# Substitutions in a nanobody against a Veillonella VRR-NUC domain-containing protein

Target, a VRR-NUC domain-containing protein from Veillonella (possibly a single domain of it): MIEKDIERWLGIQLKKLGCIYMKFVSPGNDGVPDRIVVLPGGSVIFVELKDKKGVLMANQRIQVARLRKQGALVFVITGMVEAKLFVDDMERVIHELSSTRIPGNSHTTNH

Starting nanobody, numbered sequentially along the chain: QVQLAESGGGLVQAGGSLRLSCAASGRTSLLLAMGWFRQAPGKERDFVAGILTVGSTTYYADSVKGRFTITRDNYKNTLYLQMDSLKPEDTAVYYCKGQVANSRGSGSADVWGQGTLVTVSS

In silico complex, binder last:
């Protein structure tokens, strides 16, 4: 299973969940994560996808650590099994977020 | 509004273990992810470990992989950091962070705890 096949599958699944899934490129900053994902509601995550044998190169490790230090969410996903688990987690998170009510406009009656 | 409170810090000898806790309260259903950061004396705050709040997806700084384990108890809304094989270099104030995914006005926001001190003596 090559990285491109896993990437295509992941993009389809995240788009089905209502995410925007785009290539991320930063000229002059080699090793940035390959993808940016915007969730319903506007949260942003970064994704680096590797095939089963892939490892982060040194420049990729630097950029991932730099982003995480700033508090950005960066996920490194290796192979199809991890990609499927990640999509399952994302589905649960997005479902929980979609059930959030606006503070102060709910009519809750304890009768 | 989400509030975070850390506990479990203390003094431990090198090679020892500690478990940190972070109790989350308030509108915890808004949390997308949680994590641990640490700040050693004279250094910038740095990433330690993170987790998606409703799943098994975890991620670690290279310096702690294999020694630290992040977990979350969804029923207690409590994040844990199990720290094993501690080294003097792990001495820092450890902070719990929550990433709130409510998009009103800003897309997301960070919530931080007050910190808990971990001292690892040689």
């Amino acid at each position: 299973m090559i990285e491109k096949d896993i990437e295509r599958w992941l993009g389809i699944q995240l788009k089905k969940l209502g995410c925007i899934y785009m290539k991320f490129v930063s000229p002059g900053n080699d090793g940035v994560p390959d993808r940016i994902v915007v969730l319903p509601g506007g949260s942003v995550i970064f994704v680096e996808l590797k095939d089963k044998k892939g490892v982060l190169m040194a420049n990729q490790r630097i950029q991932v650590a730099r982003l995480r230090k700033q508090g950005a969410l960066v996920f490194v996903i290796t192979g199809m099994v991890e990609a499927k688990l990640f999509v399952d987690d994302m589905e649960r998170v997005i479902h929980e977020l979609s059930s959030t009510r606006i503070p102060g406009n709910s009519h809750t009656t304890n009768h | 509004q989400v509030q975070l409170a850390e506990s479990g810090g203390g003094l431990v000898q090198a090679g020892g273990s500690l478990r940190l806790s972070c109790a989350a309260s308030g509108r915890t259903s808004l949390l997308l992810a949680m994590g641990w950061f640490r700040q050693a004396p004279g250094k910038e705050r740095d990433f330690v470990a993170g987790i998606l709040t409703v799943g098994s997806t975890t991620y670690y700084a290279d310096s702690v992989k294999g020694r630290f384990t992040i977990t979350r108890d969804n029923y207690k809304n409590t994040l844990y950091l199990q720290m094993d094989s501690l080294k003097p270099e792990d001495t820092a104030v450890y902070y719990c962070k929550g990433q709130v995914a409510n998009s009103r006005g800003s897309g997301s926001a960070d919530v931080w705890g007050q910190g808990t001190l971990v001292t690892v003596s040689s």

All structures and effects described here were computed by prediction, and none was measured.

## Design 1: p.Thr57Asn + p.Gly107Ser

In the starting nanobody, the first parent sequence, Thr57 of CDR2 lay against target Phe75 and hydrogen-bonded to target Asp89. Gly107 of CDR3 grazed target Gly41, Gly42 and Ser43. The pair gave a large predicted loss, and the binder could not be placed reliably. Asparagine lacks threonine's branched shape and methyl group, which may suit a site both aromatic and polar, but the serine could also have been responsible.

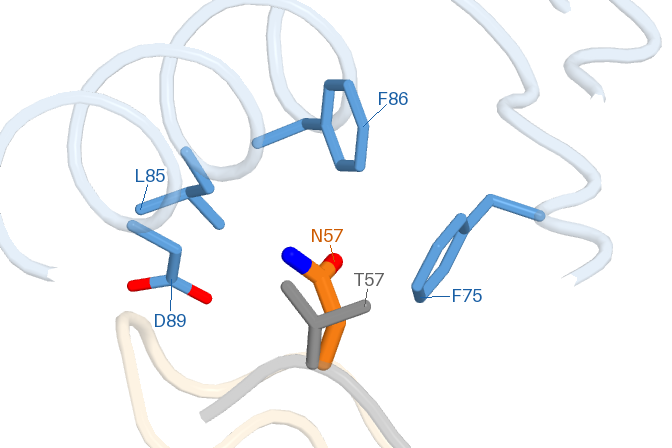
Position 57 in p.Thr57Asn near target Phe75 and Asp89, with the old side chain gray, the new one orange and target residues blue. The close-ups each come from a single predicted structure, whose polar contacts are dashed; the text goes by what most predictions agree on, which may be fewer bonds.

## Design 2: p.Val54Met + p.Gly55Phe + p.Ala101Val

Binder Val54 rested on target Arg92 and Val93, Gly55 brushed target Asp89, and Ala101 met target Leu97. Predicted affinity fell sharply. No dependable complex emerged; all three side chains grew, so crowding was a possible cause.

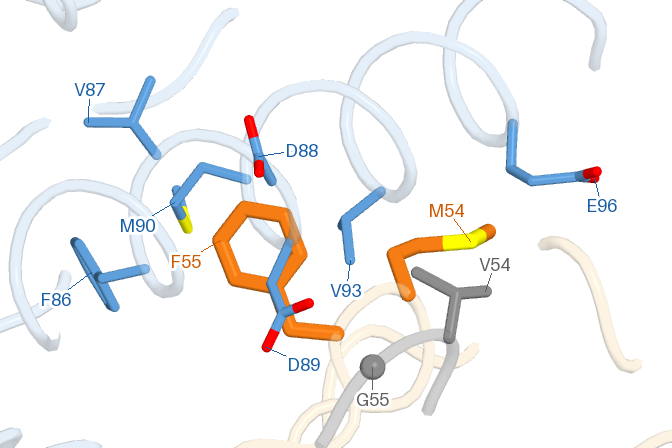
The p.Val54Met + p.Gly55Phe sites beside target Asp89, Met90 and Val93.

## Design 3: p.Tyr59Thr + p.Asp110Ser

Tyr59 in CDR2 leaned on target Arg68 and Phe75, while Asp110 in CDR3 had no lasting contact. The predicted effect was positive, and this became the parent sequence.

Thr59 kept the Phe75 contact and hydrogen-bonded to target Arg68 and the backbone of target Val76. Binder Leu52 also reached target Phe86. A shorter side chain probably brought its hydroxyl within reach of the target's strand, although Ser110, still without a partner, may have helped indirectly by removing a charge.

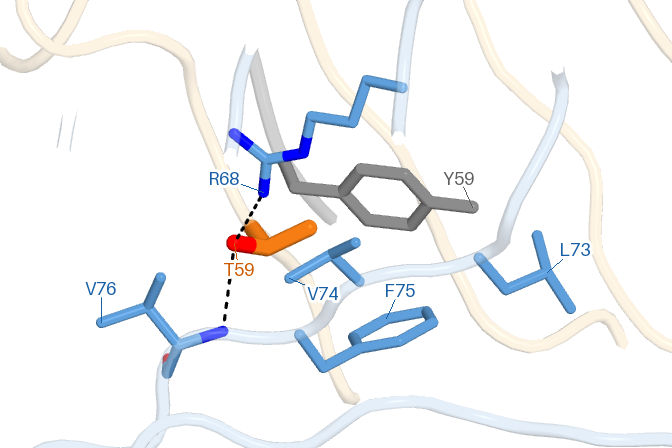
The p.Tyr59Thr site with target Arg68, Phe75 and Val76.

## Design 4: p.Ser29Gln + p.Gly55Tyr

Ser29 in CDR1 skimmed target Leu97 and Thr100, and binder Gly55 lay just within reach of target Asp89. The modelled interaction got much weaker, with no trustworthy binding arrangement. As in design 2, an aromatic ring had replaced Gly55, suggesting limited room or a need for glycine's backbone freedom.

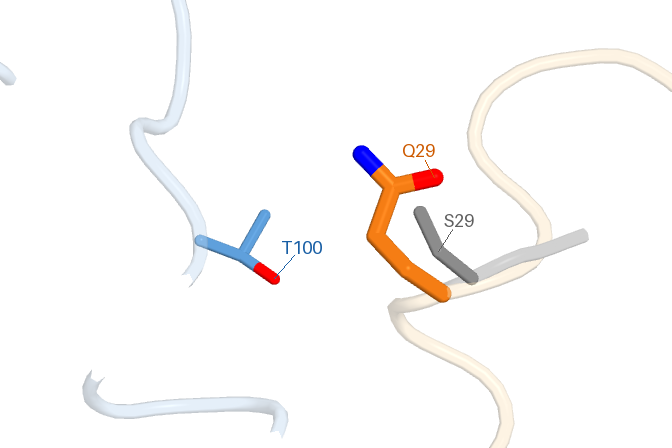
The p.Ser29Gln site next to target Thr100.

## Design 5: p.Ser56Gly + p.Thr59Tyr

Binder Ser56 made a backbone hydrogen bond to target Asp89, and Thr59 bonded to target Arg68 and Val76. A large predicted loss followed, and the binder's position became uncertain. Restoring tyrosine presumably gave up the threonine's bonds, while glycine may have loosened the loop facing Asp89.

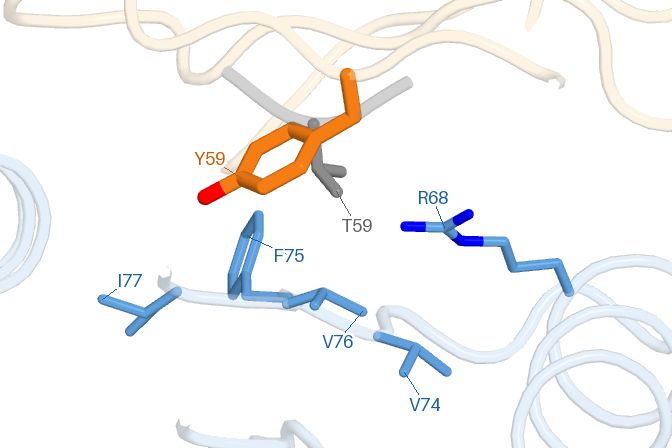
The p.Thr59Tyr site among target Arg68, Phe75 and Val76.

## Design 6: p.Thr59Tyr + p.Asn102Pro

Here the change at binder Thr59, the partner of target Arg68, Phe75 and Val76, accompanied one at Asn102, which grazed target Gly41 and Ser43. The pair was predicted to weaken binding greatly, and no reliable complex formed. Since the starting nanobody had accommodated Tyr59, tyrosine alone seemed an incomplete explanation; proline may also have distorted CDR3.

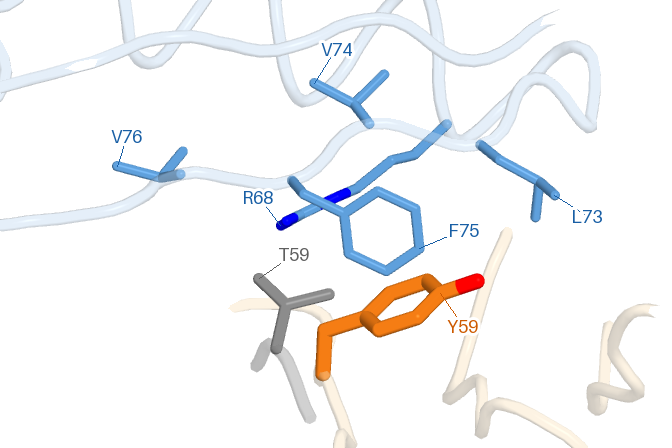
Position 59 in p.Thr59Tyr, with target Arg68, Leu73 and Phe75.

## Design 7: p.Gly55Tyr + p.Ala101Leu

Binder Gly55 sat at the edge of target Asp89, and Ala101 touched target Leu97. Predicted affinity dropped steeply, leaving the binding mode unresolved. Bulk at position 55 was again a suspect, so the design said little about Leu101 itself.

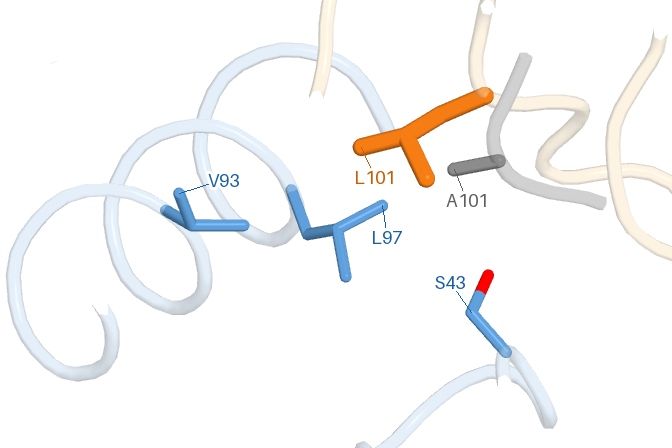
The p.Ala101Leu site near target Ser43, Val93 and Leu97.

## Design 8: p.Ile51Leu + p.Arg104Gln

Ile51 in CDR2 only brushed target Phe75, and Arg104 in CDR3 had no stable partner. The result was a predicted gain, and both substitutions entered the parent sequence.

Neither new residue added a contact. Elsewhere, binder Ala33 moved from target Leu73 to Phe75, framework Phe37 met target Gly71 and Leu73, and binder Leu32 and Gln99 left Leu73. The binder may have settled differently on this hydrophobic patch, but the contacts did not reveal why.

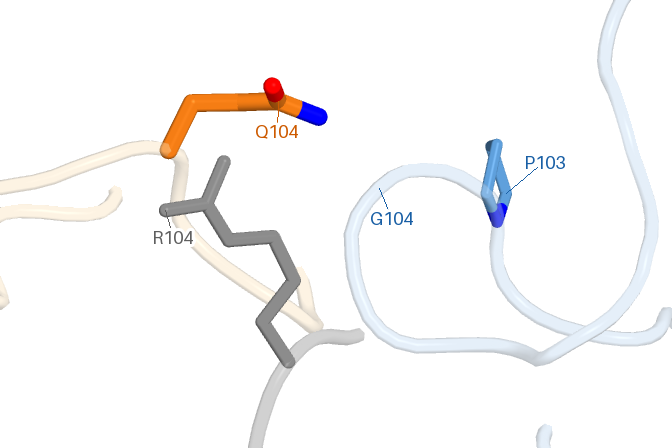
The p.Arg104Gln site with target Pro103 and Gly104.

## Design 9: p.Ala33Pro + p.Gly55Arg

Ala33 in CDR1 now rested on target Phe75, while binder Gly55 skirted target Asp89 and Arg92. The predicted effect was strongly negative, and the model found no convincing placement. Arginine might have paired with Asp89, but it also brought bulk and a like charge near Arg92. Proline could separately have strained the backbone.

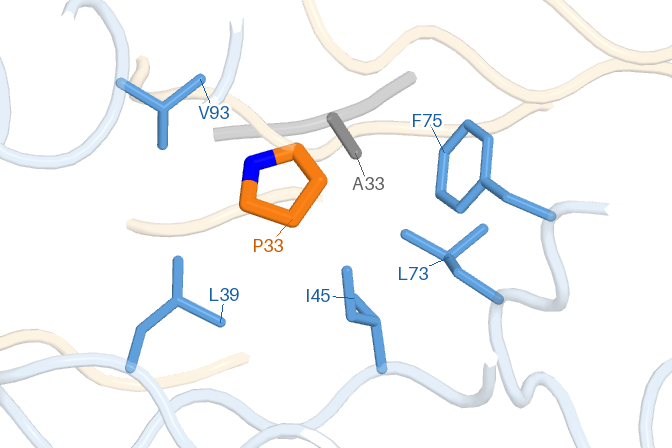
The p.Ala33Pro site facing target Leu73 and Phe75.

## Design 10: p.Ala33Gly + p.Gly35Asp + p.Ser103Phe

Binder Ala33 contacted target Phe75, Gly35 grazed target Leu73, and Ser103 had no regular partner. The modelled interaction got weaker.

Phe103 reached target Arg101, but Gly33 and Asp35 only skimmed Leu73. Binder Leu32 and Gln99 returned to Leu73, while Phe37 lost its contacts and Thr59 its bond to target Val76. Removing a methyl group and adding a charge beside a hydrophobic patch may have outweighed the new aromatic contact.

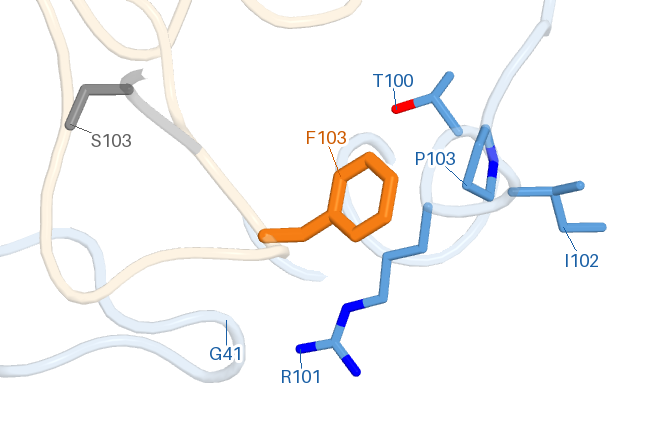
The p.Ser103Phe site near target Thr100, Arg101 and Ile102.

## Design 11: p.Leu32Val + p.Gly50Tyr + p.Ala101Ser

Binder Leu32 lay on target Ile45, Gly50 brushed target Phe75, and Ala101 met target Leu97. Predicted affinity was essentially unchanged, and the parent sequence was kept.

Tyr50 hydrogen-bonded to the backbone of target Gly71 and Ala72 and pressed against Ala72, Leu73 and Phe75. Val32 touched target Val93, and Ser101 retained Leu97. However, binder Ala33 traded Phe75 for Leu73, and Phe37 lost Leu73, so gains and losses may have cancelled.

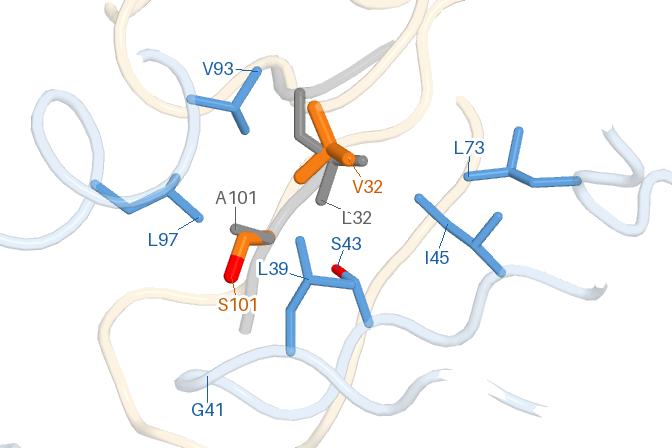
The p.Leu32Val + p.Ala101Ser sites with target Ile45, Val93 and Leu97.

## Design 12: p.Leu30Asp + p.Leu52Lys + p.Thr58Ser

Binder Leu52 nestled among target Phe75, Phe86, Asp89 and Met90. Leu30 lightly touched target Leu97 and Thr100, and Thr58 grazed target Phe75. Together the substitutions produced a large predicted loss and no credible complex. Burying lysine's charge in a mostly hydrophobic site was the likeliest cause, though it was not tested alone.

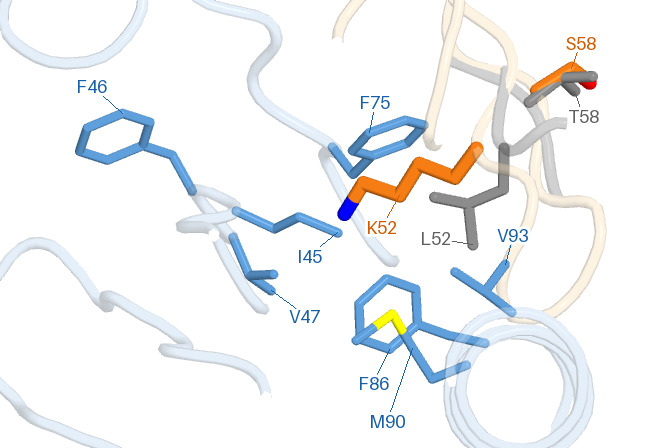
The p.Leu52Lys + p.Thr58Ser sites by target Phe75, Phe86 and Met90.

## Design 13: p.Met34Leu + p.Gly55His + p.Asn102Met

All three binder residues made only glancing contacts: Met34 with target Leu73, Gly55 with target Asp89 and Arg92, and Asn102 with target Gly41 and Ser43. Predicted affinity fell a long way, and the binder's placement was unreliable. Histidine fitted the pattern at position 55, hinting that a residue with little contact can still matter for loop shape.

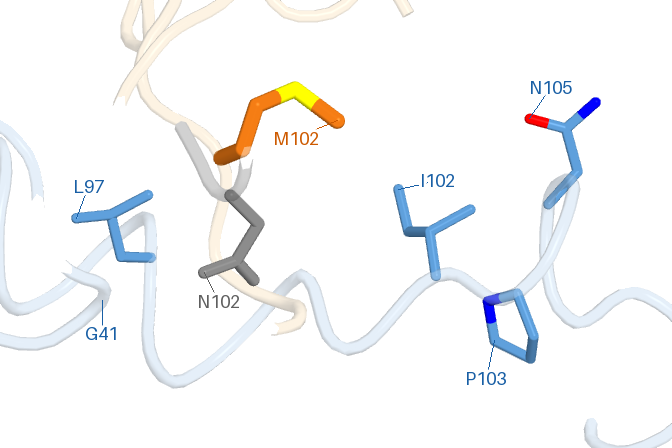
The p.Asn102Met site near target Gly41, Leu97 and Ile102.

## Design 14: p.Arg27Lys + p.Ser29Leu + p.Ala33Ser

In CDR1, Arg27 brushed target Asn110, Ser29 rested on target Thr100, and Ala33 on target Phase-neighbouring strand residue Phe75. This set was predicted to weaken binding substantially.

Leu29 kept Thr100, but Lys27 had no persistent contact and Ser33 only skimmed target Leu73. Despite some new contacts by binder Leu32 and Thr57, the bond from Thr59 to target Val76 disappeared, as in design 10. Both designs had replaced Ala33, so its small nonpolar side chain may have helped seat the binder.

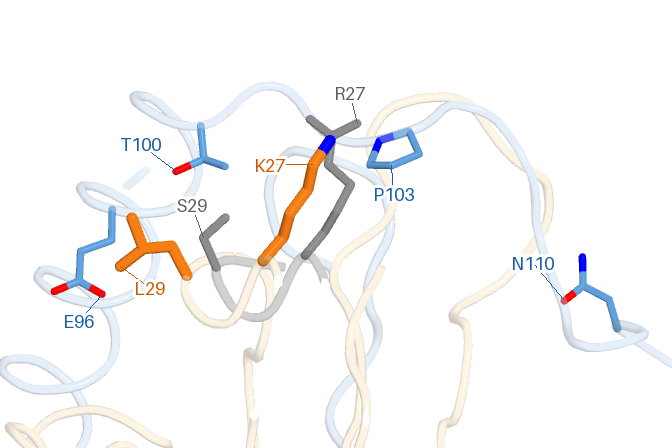
The p.Arg27Lys + p.Ser29Leu sites with target Glu96, Thr100 and Asn110.

## Design 15: p.Gln99Phe + p.Gln104His

Gln99 in CDR3 hydrogen-bonded to the backbone of target Val44, whereas binder Gln104 had no steady partner. The predicted effect was negative.

Phe99 lay against target Leu73, and His104 grazed target Ile102. Binder Ala33 shifted from Phe75 to Leu73, and Phe37 lost its contacts. The ring could not replace glutamine's hydrogen bond and may have displaced its neighbours.

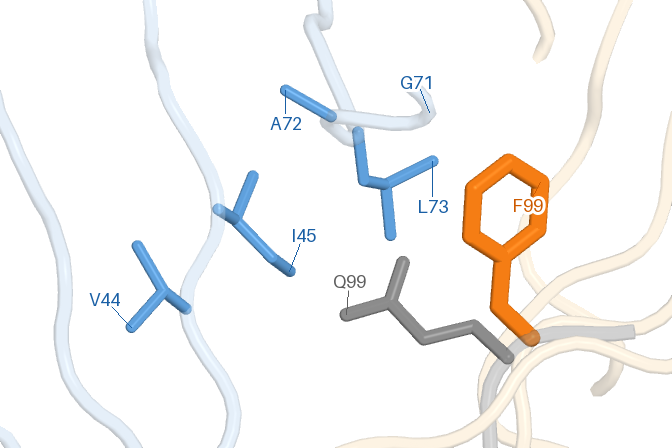
The p.Gln99Phe site with target Val44 and Leu73.

## Design 16: p.Leu51Ile + p.Val54Pro + p.Asn102His

Binder Leu51 brushed target Phe75, Val54 sat on target Arg92 and Val93, and Asn102 grazed target Gly41 and Ser43. The modelled interaction got stronger, making this the parent sequence.

The binder shifted on the target. Pro54 added target Asp89 to valine's contacts, His102 made a backbone hydrogen bond to target Arg101, and the restored Ile51 remained peripheral. Binder Ser29 gained target Glu96 and a hydrogen bond to Thr100, which Leu30 also reached, while Leu32, Ala33 and Phe37 gave up contacts. Proline may have fixed CDR2 in a shape suited to the target helix, though the three effects were not separated.

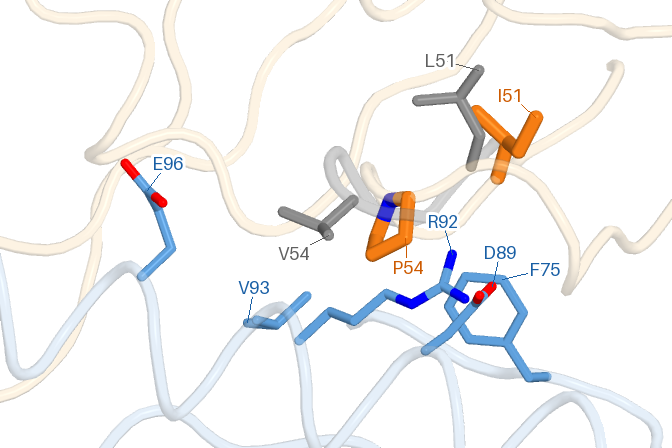
The p.Leu51Ile + p.Val54Pro sites with target Phe75, Asp89, Arg92 and Val93.

## Design 17: p.Pro54Val + p.Ser110Asp

Binder Pro54 lay along target Asp89, Arg92 and Val93, and Ser110 had no lasting contact. Reverting both gave a large predicted loss.

Val54 lacked the Asp89 contact, and the recent gains at binder Ser29 and Leu30 vanished, although His102 found a backbone bond to target Ser43. This supported a role for proline in positioning the binder, but an indirect penalty from Asp110, which still had no partner, remained possible.

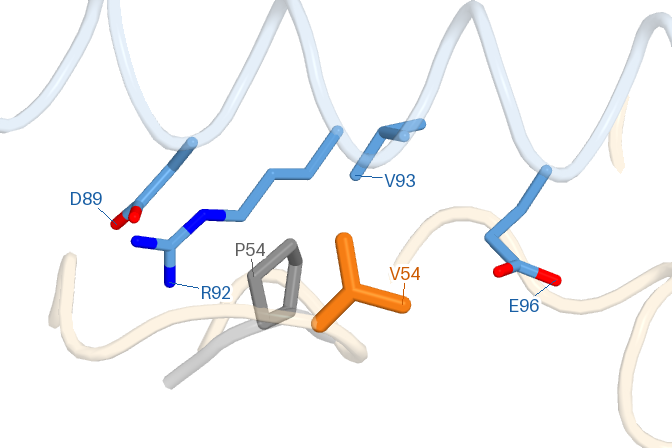
The p.Pro54Val site beside target Asp89, Arg92 and Val93.

## The resulting nanobody

Design 16 was the best overall, with a confidently modelled interface and a large predicted gain over the start. It carried p.Val54Pro + p.Tyr59Thr + p.Asn102His + p.Arg104Gln + p.Asp110Ser.

Final sequence: QVQLAESGGGLVQAGGSLRLSCAASGRTSLLLAMGWFRQAPGKERDFVAGILTPGSTTTYADSVKGRFTITRDNYKNTLYLQMDSLKPEDTAVYYCKGQVAHSQGSGSASVWGQGTLVTVSS

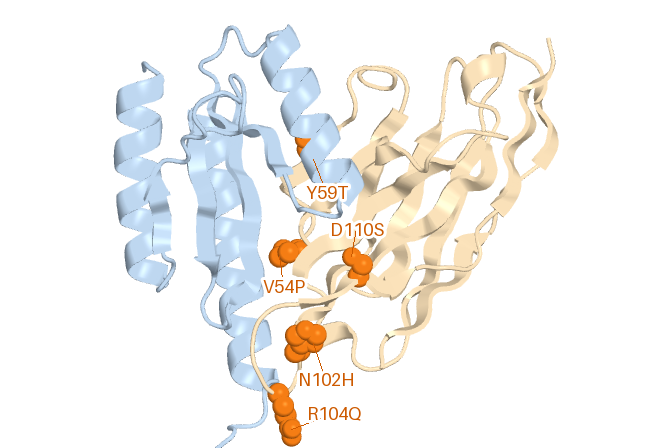
The whole final complex, with the target pale blue, the binder pale orange and side chains that differ from the start as orange spheres.

## What the predictions favor for this target

The predictions favored an interface centred on CDR2: hydrophobic Leu52 against target Phe75, Phe86 and Met90, rigid Pro54 on the helix bearing Asp89, Arg92 and Val93, and small polar Ser56 and Thr57 bonding to Asp89. A short hydroxyl side chain at binder position 59 suited target Arg68 and the Val76 backbone.

Around this core, binder Ala33 and Gln99 covered target Leu73, Ser29 and Leu30 met target Thr100, and small Ala101 touched target Leu97. Binder Lys97 bonded to the backbone of target Gly71, His102 and Gly107 bonded through their backbones to target Arg101, and framework Asp46 and Asp62 formed salt bridges with target Lys69 and Arg61. Neutral residues were preferred at binder positions 104 and 110, for reasons the contacts did not explain.

The predictions argued against bulky replacements for binder Gly55, replacing Ala33, an aromatic ring at position 99, and charges at positions 35 and 52 beside the hydrophobic patch. Because every substitution came with others, these preferences remained inferences, best supported where a pattern recurred, as at Gly55.